# Side-chain changes in a minibinder against a NifU family protein

The target was a NifU family protein from Actinomycetota, possibly a single domain of a larger chain.

Target sequence: MLDEATIVLALDEVRSLVQADGGDMELVGLDADSVRLRLVLEGASCEECVMPRDFLEQIALDVLKRNVPGVAAVSIDDPREHPGYVPSEH

Its binding site combined a nonpolar patch, including Cys49, Met51, Pro52, Phe55 and Ile59, with acidic residues such as Glu13, Asp21, Glu48 and Asp62. A 92-residue minibinder met this surface with two helices and the loop between them.

Starting binder sequence: SKYERRAKRLLKVIRANLEFAETFAKSNKATELKVFLAKQFLARHDALAARYKRRFPDQVTEDAKEFIREKRKALKRLLREAKRQLAKEEAQ

Co-folded model of the target and the binder:
């Protein structure tokens, strides 16, 4: 059983990895042993520069497992992988 | 031009890949994870470089080649350092 407050605190470290490029990460939901996140790219000047989803998932899983008992999986909703995605040209 | 902007954007992605690798290497994360991700960052670099050369052959200038080469060297250094640190920790 996952404690949301503890997860949000642990996610600050993961958020910092994407905030340098103007991105962010949001908690979307919790299941019994899994954490669902969303990558936010609205503020990013180079969306493709932001670390790939699978790298972010590996890091987030490591961070969460170390800090929050019971986490077994992380999934990130990455808009760059949605059908019809076109990189922003600012 | 749109072609030239896309080529420059891919070089920015190549730079960002190294910057993430450097940031992660400086963190206090587990050394096993550092070795694993350093390998992944290097593999990603090679894939991005291959894409650059395939998609933008007219933009493979000497400056671009040097840029790509120097980023690769830095990534290899990070991998070596992570492996060295891991070996040191396992010997203790």
């Amino acid at each position: 059983m996952l404690d949301e407050a503890t997860i949000v605190l642990a996610l600050d470290e993961v958020r910092s990895l994407v905030q340098a490029d103007g991105g962010d990460m949001e908690l979307v939901g919790l299941d019994a042993d899994s954490v669902r996140l969303r990558l936010v790219l609205e503020g990013a000047s180079c969306e493709e520069c932001v670390m790939p989803r699978d790298f972010l998932e590996q890091i987030a899983l490591d961070v969460l497992k170390r800090n929050v008992p019971g986490v077994a999986a992380v999934s990130i909703d990455d808009p760059r992988e949605h059908p019809g995605y076109v990189p922003s040209e600012h | 031009s749109k072609y030239e902007r896309r080529a420059k954007r891919l070089l920015k992605v190549i730079r960002a890949n190294l910057e993430f690798a450097e940031t992660f290497a400086k963190s206090n994360k587990a050394t096993e994870l550092k070795v694993f991700l350093a390998k992944q960052f290097l593999a990603r670099h090679d894939a991005l470089a291959a894409r650059y050369k395939r998609r933008f052959p007219d933009q493979v200038t000497e400056d671009a080649k040097e840029f790509i080469r120097e980023k690769r060297k830095a990534l290899k250094r990070l991998l070596r350092e992570a492996k060295r640190q891991l070996a040191k920790e396992e010997a203790q």

All structures and binding effects described here were computed, not measured. Each step applied one or more changes to the running best, initially the starting binder, and was judged against it.

## Step 1: Phe24Leu

Phe24, in the binder's first helix, rested against target Ile59. With Phe24Leu, the binder was predicted to hold far more tightly, and it became the running best.

Leu24 made no steady target contact. Elsewhere, binder Arg6 gained a salt bridge to target Glu89, while binder Phe41 lost contact with target Met51. The smaller side chain may have eased the fit, but the contacts did not readily explain so large a gain.

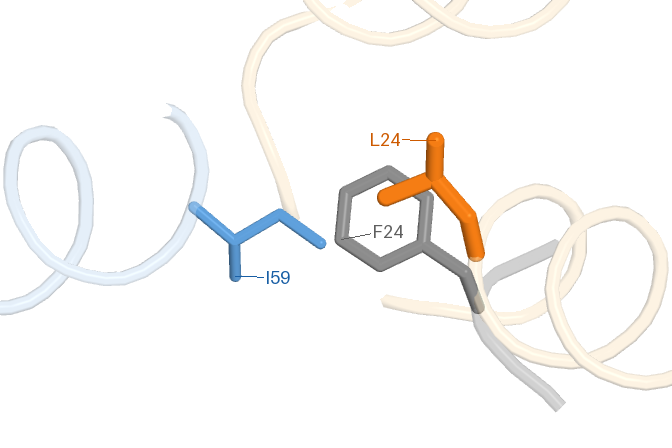
Phe24Leu beside target Ile59, with the old side chain gray, the new one orange and the target blue. These views use one predicted model apiece and draw its polar contacts as dashes; a bond that most other predictions lack is treated as absent in the text.

## Step 2: Phe41Pro/Arg44Ile

In the second helix, Phe41 touched target Phe55, and Arg44 lay against target Pro52 and Phe55. The model suggested that Phe41Pro/Arg44Ile left affinity far lower, and the pair was dropped.

No reliable bound arrangement emerged. Proline may have distorted the helix, and isoleucine lacks arginine's reach, but this step could not separate their effects.

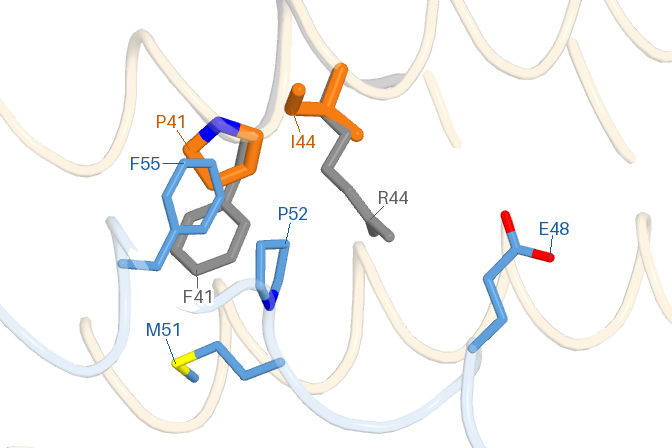
Phe41Pro/Arg44Ile laid onto the earlier pose, with target Glu48, Met51, Pro52 and Phe55.

## Step 3: Leu48Met

Binder Leu48, in the second helix, had no persistent target contact. For Leu48Met, the predicted binding verdict was unfavorable, so leucine stayed.

Methionine did not engage the target either, leaving the decline unexplained by contacts.

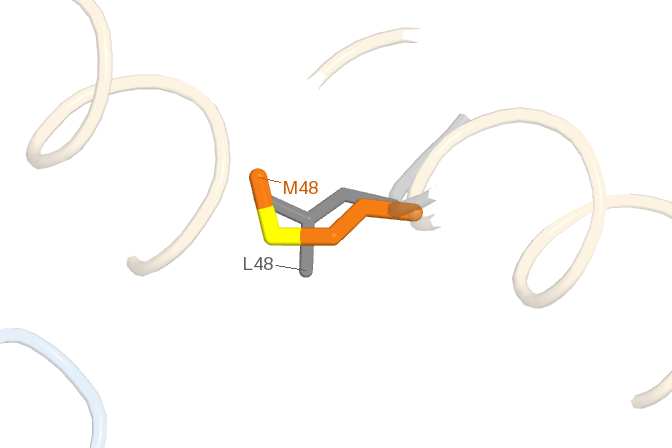
Leu48Met, with no target residue near enough to draw.

## Step 4: Phe41Arg

This change replaced the second-helix ring that met target Phe55. With Phe41Arg, binding was expected to be far looser than in the running best, which was kept.

The variant could not be placed confidently on the target. A charged group was probably a poor substitute for an aromatic ring on this nonpolar patch.

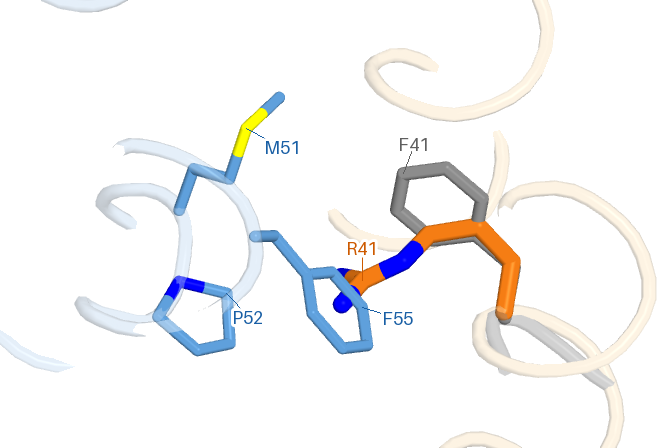
Phe41Arg laid onto the earlier pose, with target Met51, Pro52 and Phe55.

## Step 5: Val13Ile

Val13, in the first helix, sat against target Glu48 and Cys49. The model suggested that Val13Ile left affinity about where it was, and valine remained.

Ile13 touched target Glu48 but not Cys49, while binder Phe20 gained contact with target Pro52. Isoleucine branches at the beta carbon as valine does, which may explain the tolerance.

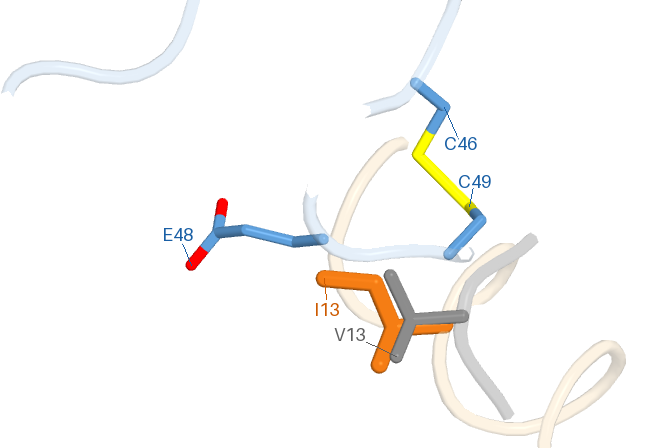
Val13Ile with target Cys46, Glu48 and Cys49.

## Step 6: Lys12Leu

Lys12, in the first helix, only grazed target Cys49. The computed verdict on Lys12Leu was unfavorable, and lysine was retained.

Leucine made the same marginal contact, but binder Phe20 lost its packing on target Cys49. A small shift of the helix may have been responsible.

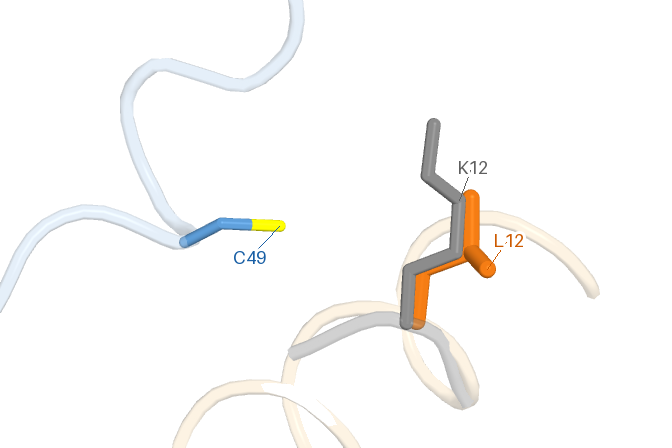
Lys12Leu beside target Cys49.

## Step 7: Asn28Ser

Asn28, in the binder's loop, brushed target Glu13. Asn28Ser was predicted to bind more loosely than the running best and was set aside.

Serine had no lasting target contact. It may have been too short to reach polar partners at this edge of the site.

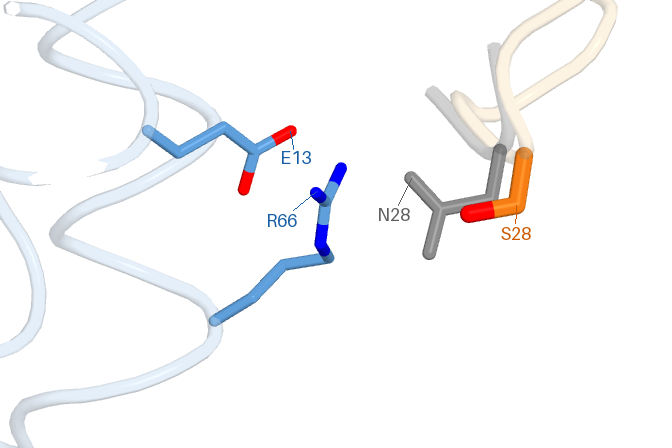
Asn28Ser with target Glu13 and Arg66.

## Step 8: Val13Leu

This step returned to the first-helix valine touching target Glu48 and Cys49. The model suggested that Val13Leu left affinity far lower, so valine stayed.

No dependable complex was predicted. Since the equally large isoleucine had been tolerated, shape was the likely cause: leucine branches one carbon farther from the backbone.

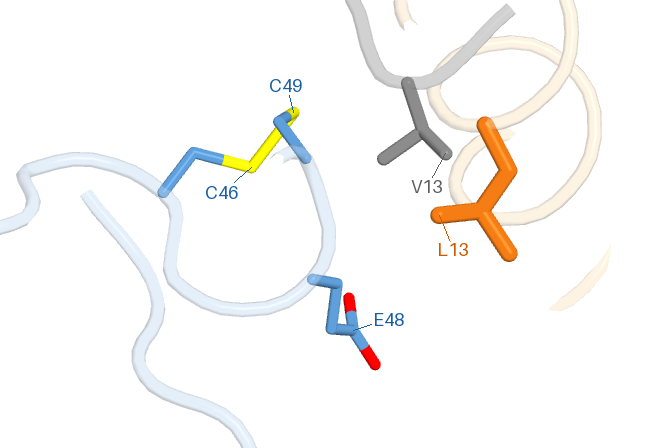
Val13Leu with target Cys46, Glu48 and Cys49.

## Step 9: Val13Tyr/Phe20Ile

Along the first helix, Val13 met target Glu48 and Cys49, and Phe20 covered target Cys49, Val50 and Met51. For Val13Tyr/Phe20Ile, the predicted verdict was strongly unfavorable, and neither change was kept.

The binder's placement became uncertain. Tyrosine may have crowded the valine's space, or isoleucine may have fitted the target loop poorly; neither could be blamed alone.

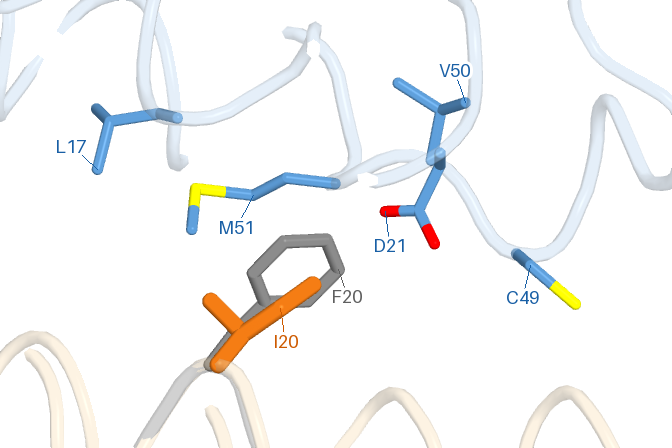
Phe20Ile laid onto the earlier pose, with target Leu17, Asp21, Cys49, Val50 and Met51.

## Step 10: Arg44Pro

Arg44 extended from the second helix across target Pro52 and Phe55. With Arg44Pro, the binder was predicted to hold far more loosely, and the running best stood.

The model found no convincing bound position. Proline lacks both a long side chain and a backbone amide hydrogen, so it probably cost packing and helix stability together.

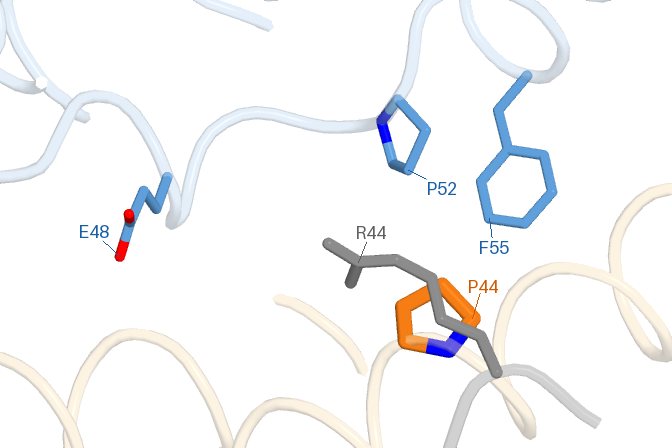
Arg44Pro with target Glu48, Pro52 and Phe55.

## Step 11: Leu33His

Leu33, early in the second helix, leaned on target Asp62. The model suggested that Leu33His left affinity far lower, and the change was discarded.

No trustworthy pose resulted. Despite its acidic neighbor, this position apparently suited an aliphatic side chain better than a polar ring.

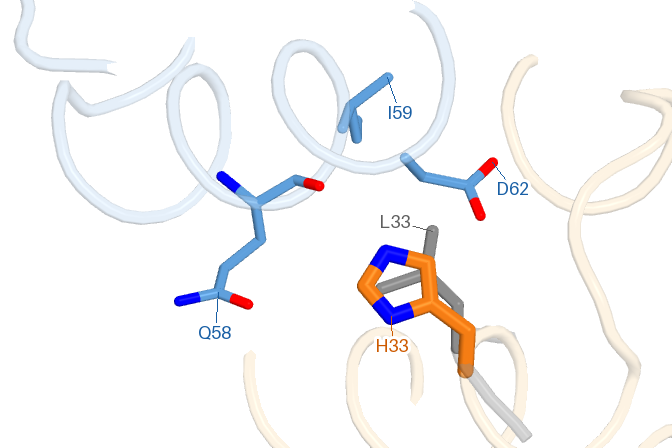
Leu33His laid onto the earlier pose, with target Gln58, Ile59 and Asp62.

## Step 12: Ala16Arg

Ala16, in the first helix, touched target Cys49. For Ala16Arg, the predicted binding verdict was strongly favorable, and the change joined Phe24Leu in the running best.

Arg16 preserved that contact and formed a salt bridge to target Asp21. Binder Lys12 now packed against target Cys49, while binder Phe20 lost target Cys49 and Val50. The gain probably came from reaching a carboxylate that alanine could not engage.

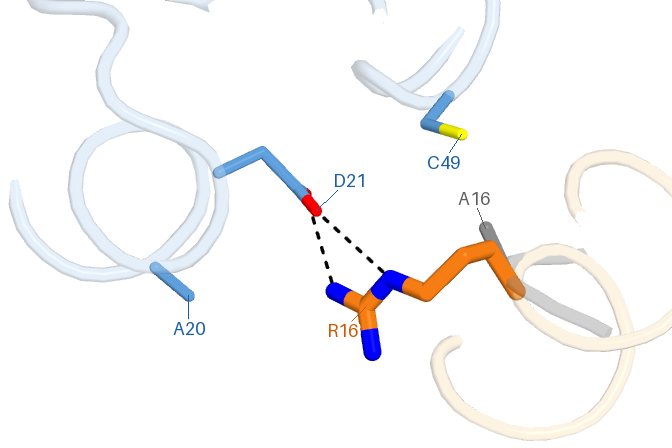
Ala16Arg with target Ala20, Asp21 and Cys49.

## Step 13: Phe20His/Lys29Leu

First-helix Phe20 now rested on target Met51. In the binder's loop, Lys29 formed a salt bridge with target Glu13 but lay near the like charge of target Arg66. Phe20His/Lys29Leu was predicted to bind more tightly, and both changes entered the running best.

His20 still touched target Met51 and hydrogen-bonded to target Asp21 and the Cys49 backbone. Leu29 settled against target Ile59 and Asp62. Binder Leu24 and Leu33 gained target Leu17 and Gln58, respectively, while binder Val13 lost target Cys49. New hydrogen bonds, added packing and relief of repulsion could all have contributed, and neither change was tested alone.

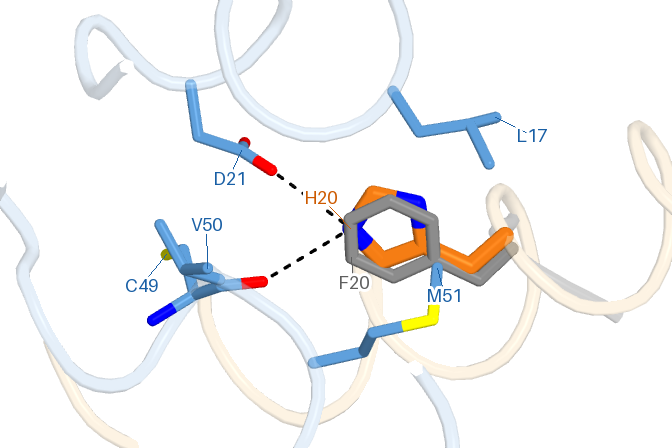
Phe20His with target Leu17, Asp21, Cys49, Val50 and Met51.

## Step 14: Arg9Tyr/Leu29Val

First-helix Arg9 touched target Cys46, and loop residue Leu29 met target Ile59 and Asp62. The model suggested that Arg9Tyr/Leu29Val left affinity roughly unchanged, and the pair was not adopted.

Tyr9 contacted target Cys46, Glu48 and His90 and hydrogen-bonded to the Glu48 backbone. Val29 kept only target Asp62, which also gained a hydrogen bond from the backbone of binder Ala30. Gains and losses may have cancelled.

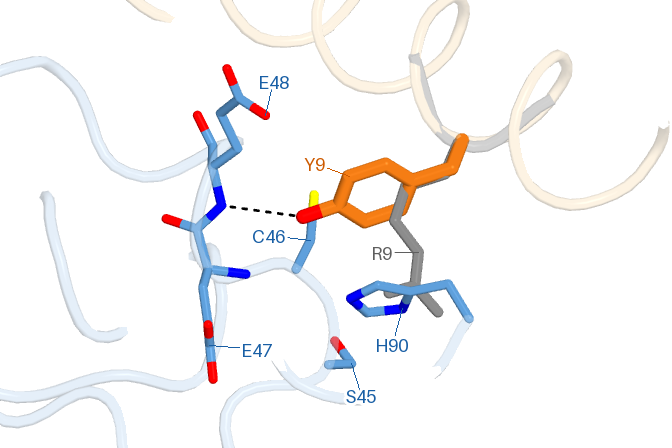
Arg9Tyr with target Ser45, Cys46, Glu47, Glu48 and His90.

## Step 15: Ala30Lys

Ala30, in the binder's loop, skimmed target Asp62 and Arg66. The computed verdict on Ala30Lys was neutral, so alanine remained.

Lysine only brushed target Asp62 and formed no salt bridge, suggesting that a nearby opposite charge was not enough by itself.

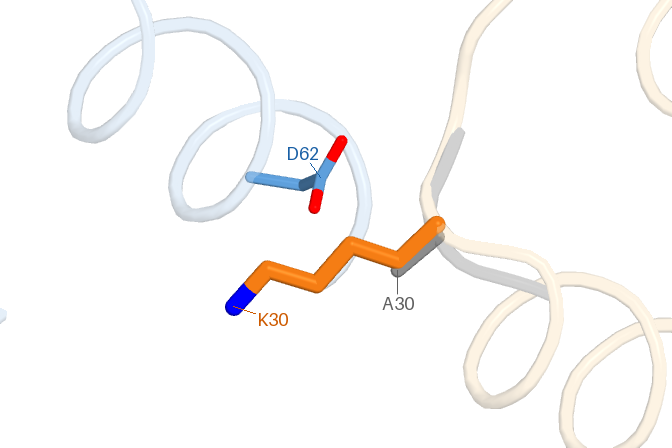
Ala30Lys beside target Asp62.

## Step 16: Ala30Asp/Leu37Ile

Loop residue Ala30 lay at the fringe of target Asp62 and Arg66, while second-helix Leu37 pressed on target Phe55 and Ile59. Ala30Asp/Leu37Ile was predicted to bind on par with the running best and was not carried forward.

Asp30 grazed target Asp62, and Ile37 lightly touched target Phe55 and Gln58. The contacts did not explain why this thinner packing carried no evident cost.

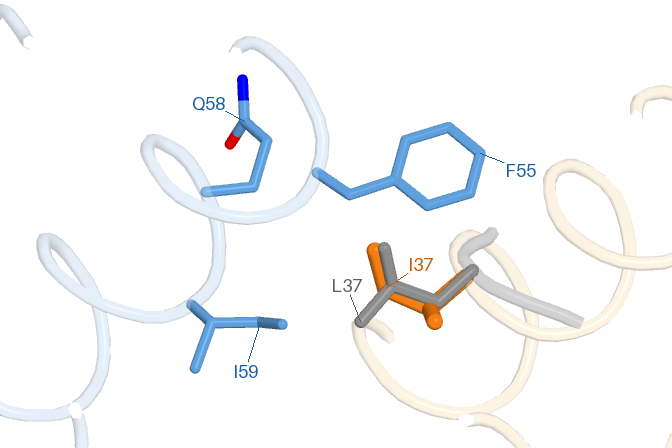
Leu37Ile with target Phe55, Gln58 and Ile59.

## Step 17: Arg55Lys

Binder Arg55, in the second helix, had no stable partner on the target. The model suggested that Arg55Lys left affinity essentially as before, and arginine stayed.

Lysine also lacked a partner, so conserving the charge outside the main interface probably altered little.

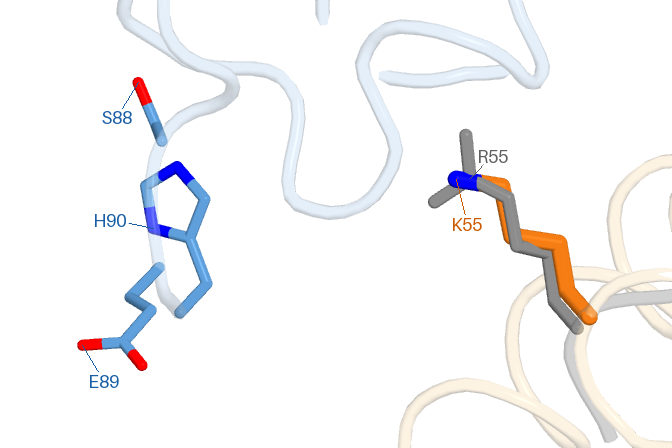
Arg55Lys with target Ser88, Glu89 and His90.

## Step 18: Leu37Glu/Phe41Leu

On the second helix, Leu37 contacted target Phe55 and Ile59, and Phe41 contacted target Met51 and Phe55. For Leu37Glu/Phe41Leu, the predicted verdict was unfavorable, and both changes were dropped.

Each new side chain retained only target Phe55. Binder His20 traded its hydrogen bond to target Asp21 for one to the target's Met51 backbone, and binder Leu24 and Leu33 lost target Leu17 and Asp62, respectively. Together, the added charge and reduced bulk probably unsettled the nonpolar core.

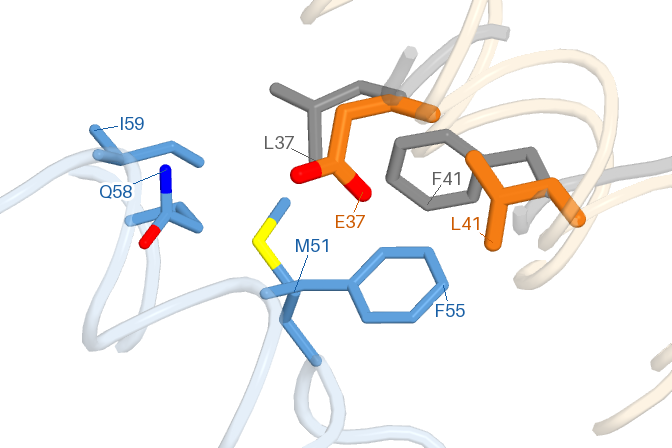
Leu37Glu/Phe41Leu with target Met51, Phe55, Gln58 and Ile59.

## Step 19: His20Asn

First-helix His20 touched target Met51 and hydrogen-bonded to target Asp21 and the Cys49 backbone. With His20Asn, predicted binding was about level with the running best, so histidine was retained.

Asn20 lost the bond to target Asp21 but kept the other contacts, and binder Leu24 gained target Met51. The lost bond therefore seemed dispensable, or was offset by the new packing.

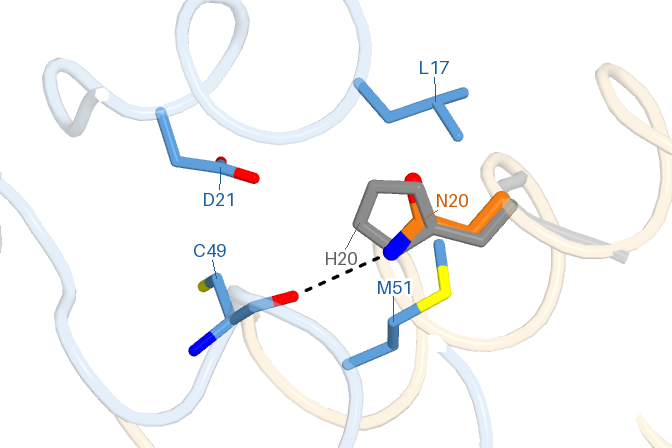
His20Asn with target Leu17, Asp21, Cys49 and Met51.

## The resulting design

The overall best design carried Ala16Arg/Phe20His/Phe24Leu/Lys29Leu. It was predicted to bind far better than the start, with a confidently modelled interface.

Final binder sequence: SKYERRAKRLLKVIRRNLEHAETLAKSNLATELKVFLAKQFLARHDALAARYKRRFPDQVTEDAKEFIREKRKALKRLLREAKRQLAKEEAQ

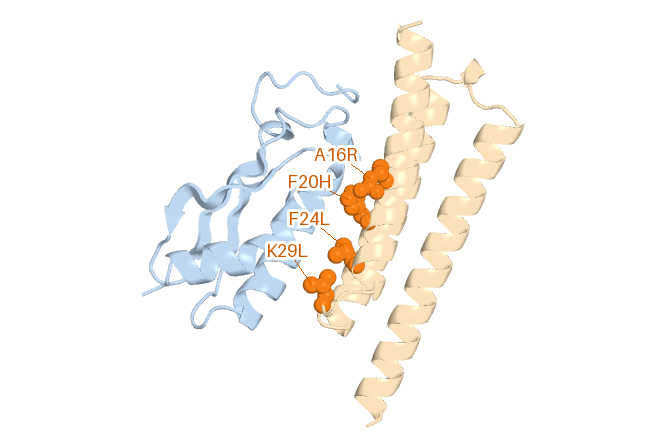
The whole final complex, with the target pale blue, the binder pale orange and side chains differing from the start as orange spheres.

## What the predictions favored for this target

On the binder's first helix, the predictions favored a beta-branched residue at 13, arginine at 16 to reach target Asp21, and leucine over phenylalanine at 24. Histidine and asparagine served similarly at 20, both hydrogen-bonding to the target's Cys49 backbone. In the loop, asparagine was preferred to serine at 28, and leucine at 29 was favored jointly with His20.

On the second helix, they favored nonpolar side chains at 33, 37 and 41, covering the target from Asp62 across Ile59 and Phe55 to Met51, with binder Arg44 lying over target Pro52 and Phe55. In the final model, binder Arg44 and Arg51 also engaged target Glu48, through a backbone hydrogen bond and a salt bridge, respectively. Binder positions 30 and 55 tolerated the changes tried.

The predictions disfavored proline in the second helix, polar or charged replacements at 33 and 41, and leucine at 13. Leu37Glu/Phe41Leu and Val13Tyr/Phe20Ile were disfavored as pairs. Lys12 and Leu48 also fared better than their replacements, so scant target contact did not make a binder position free to change.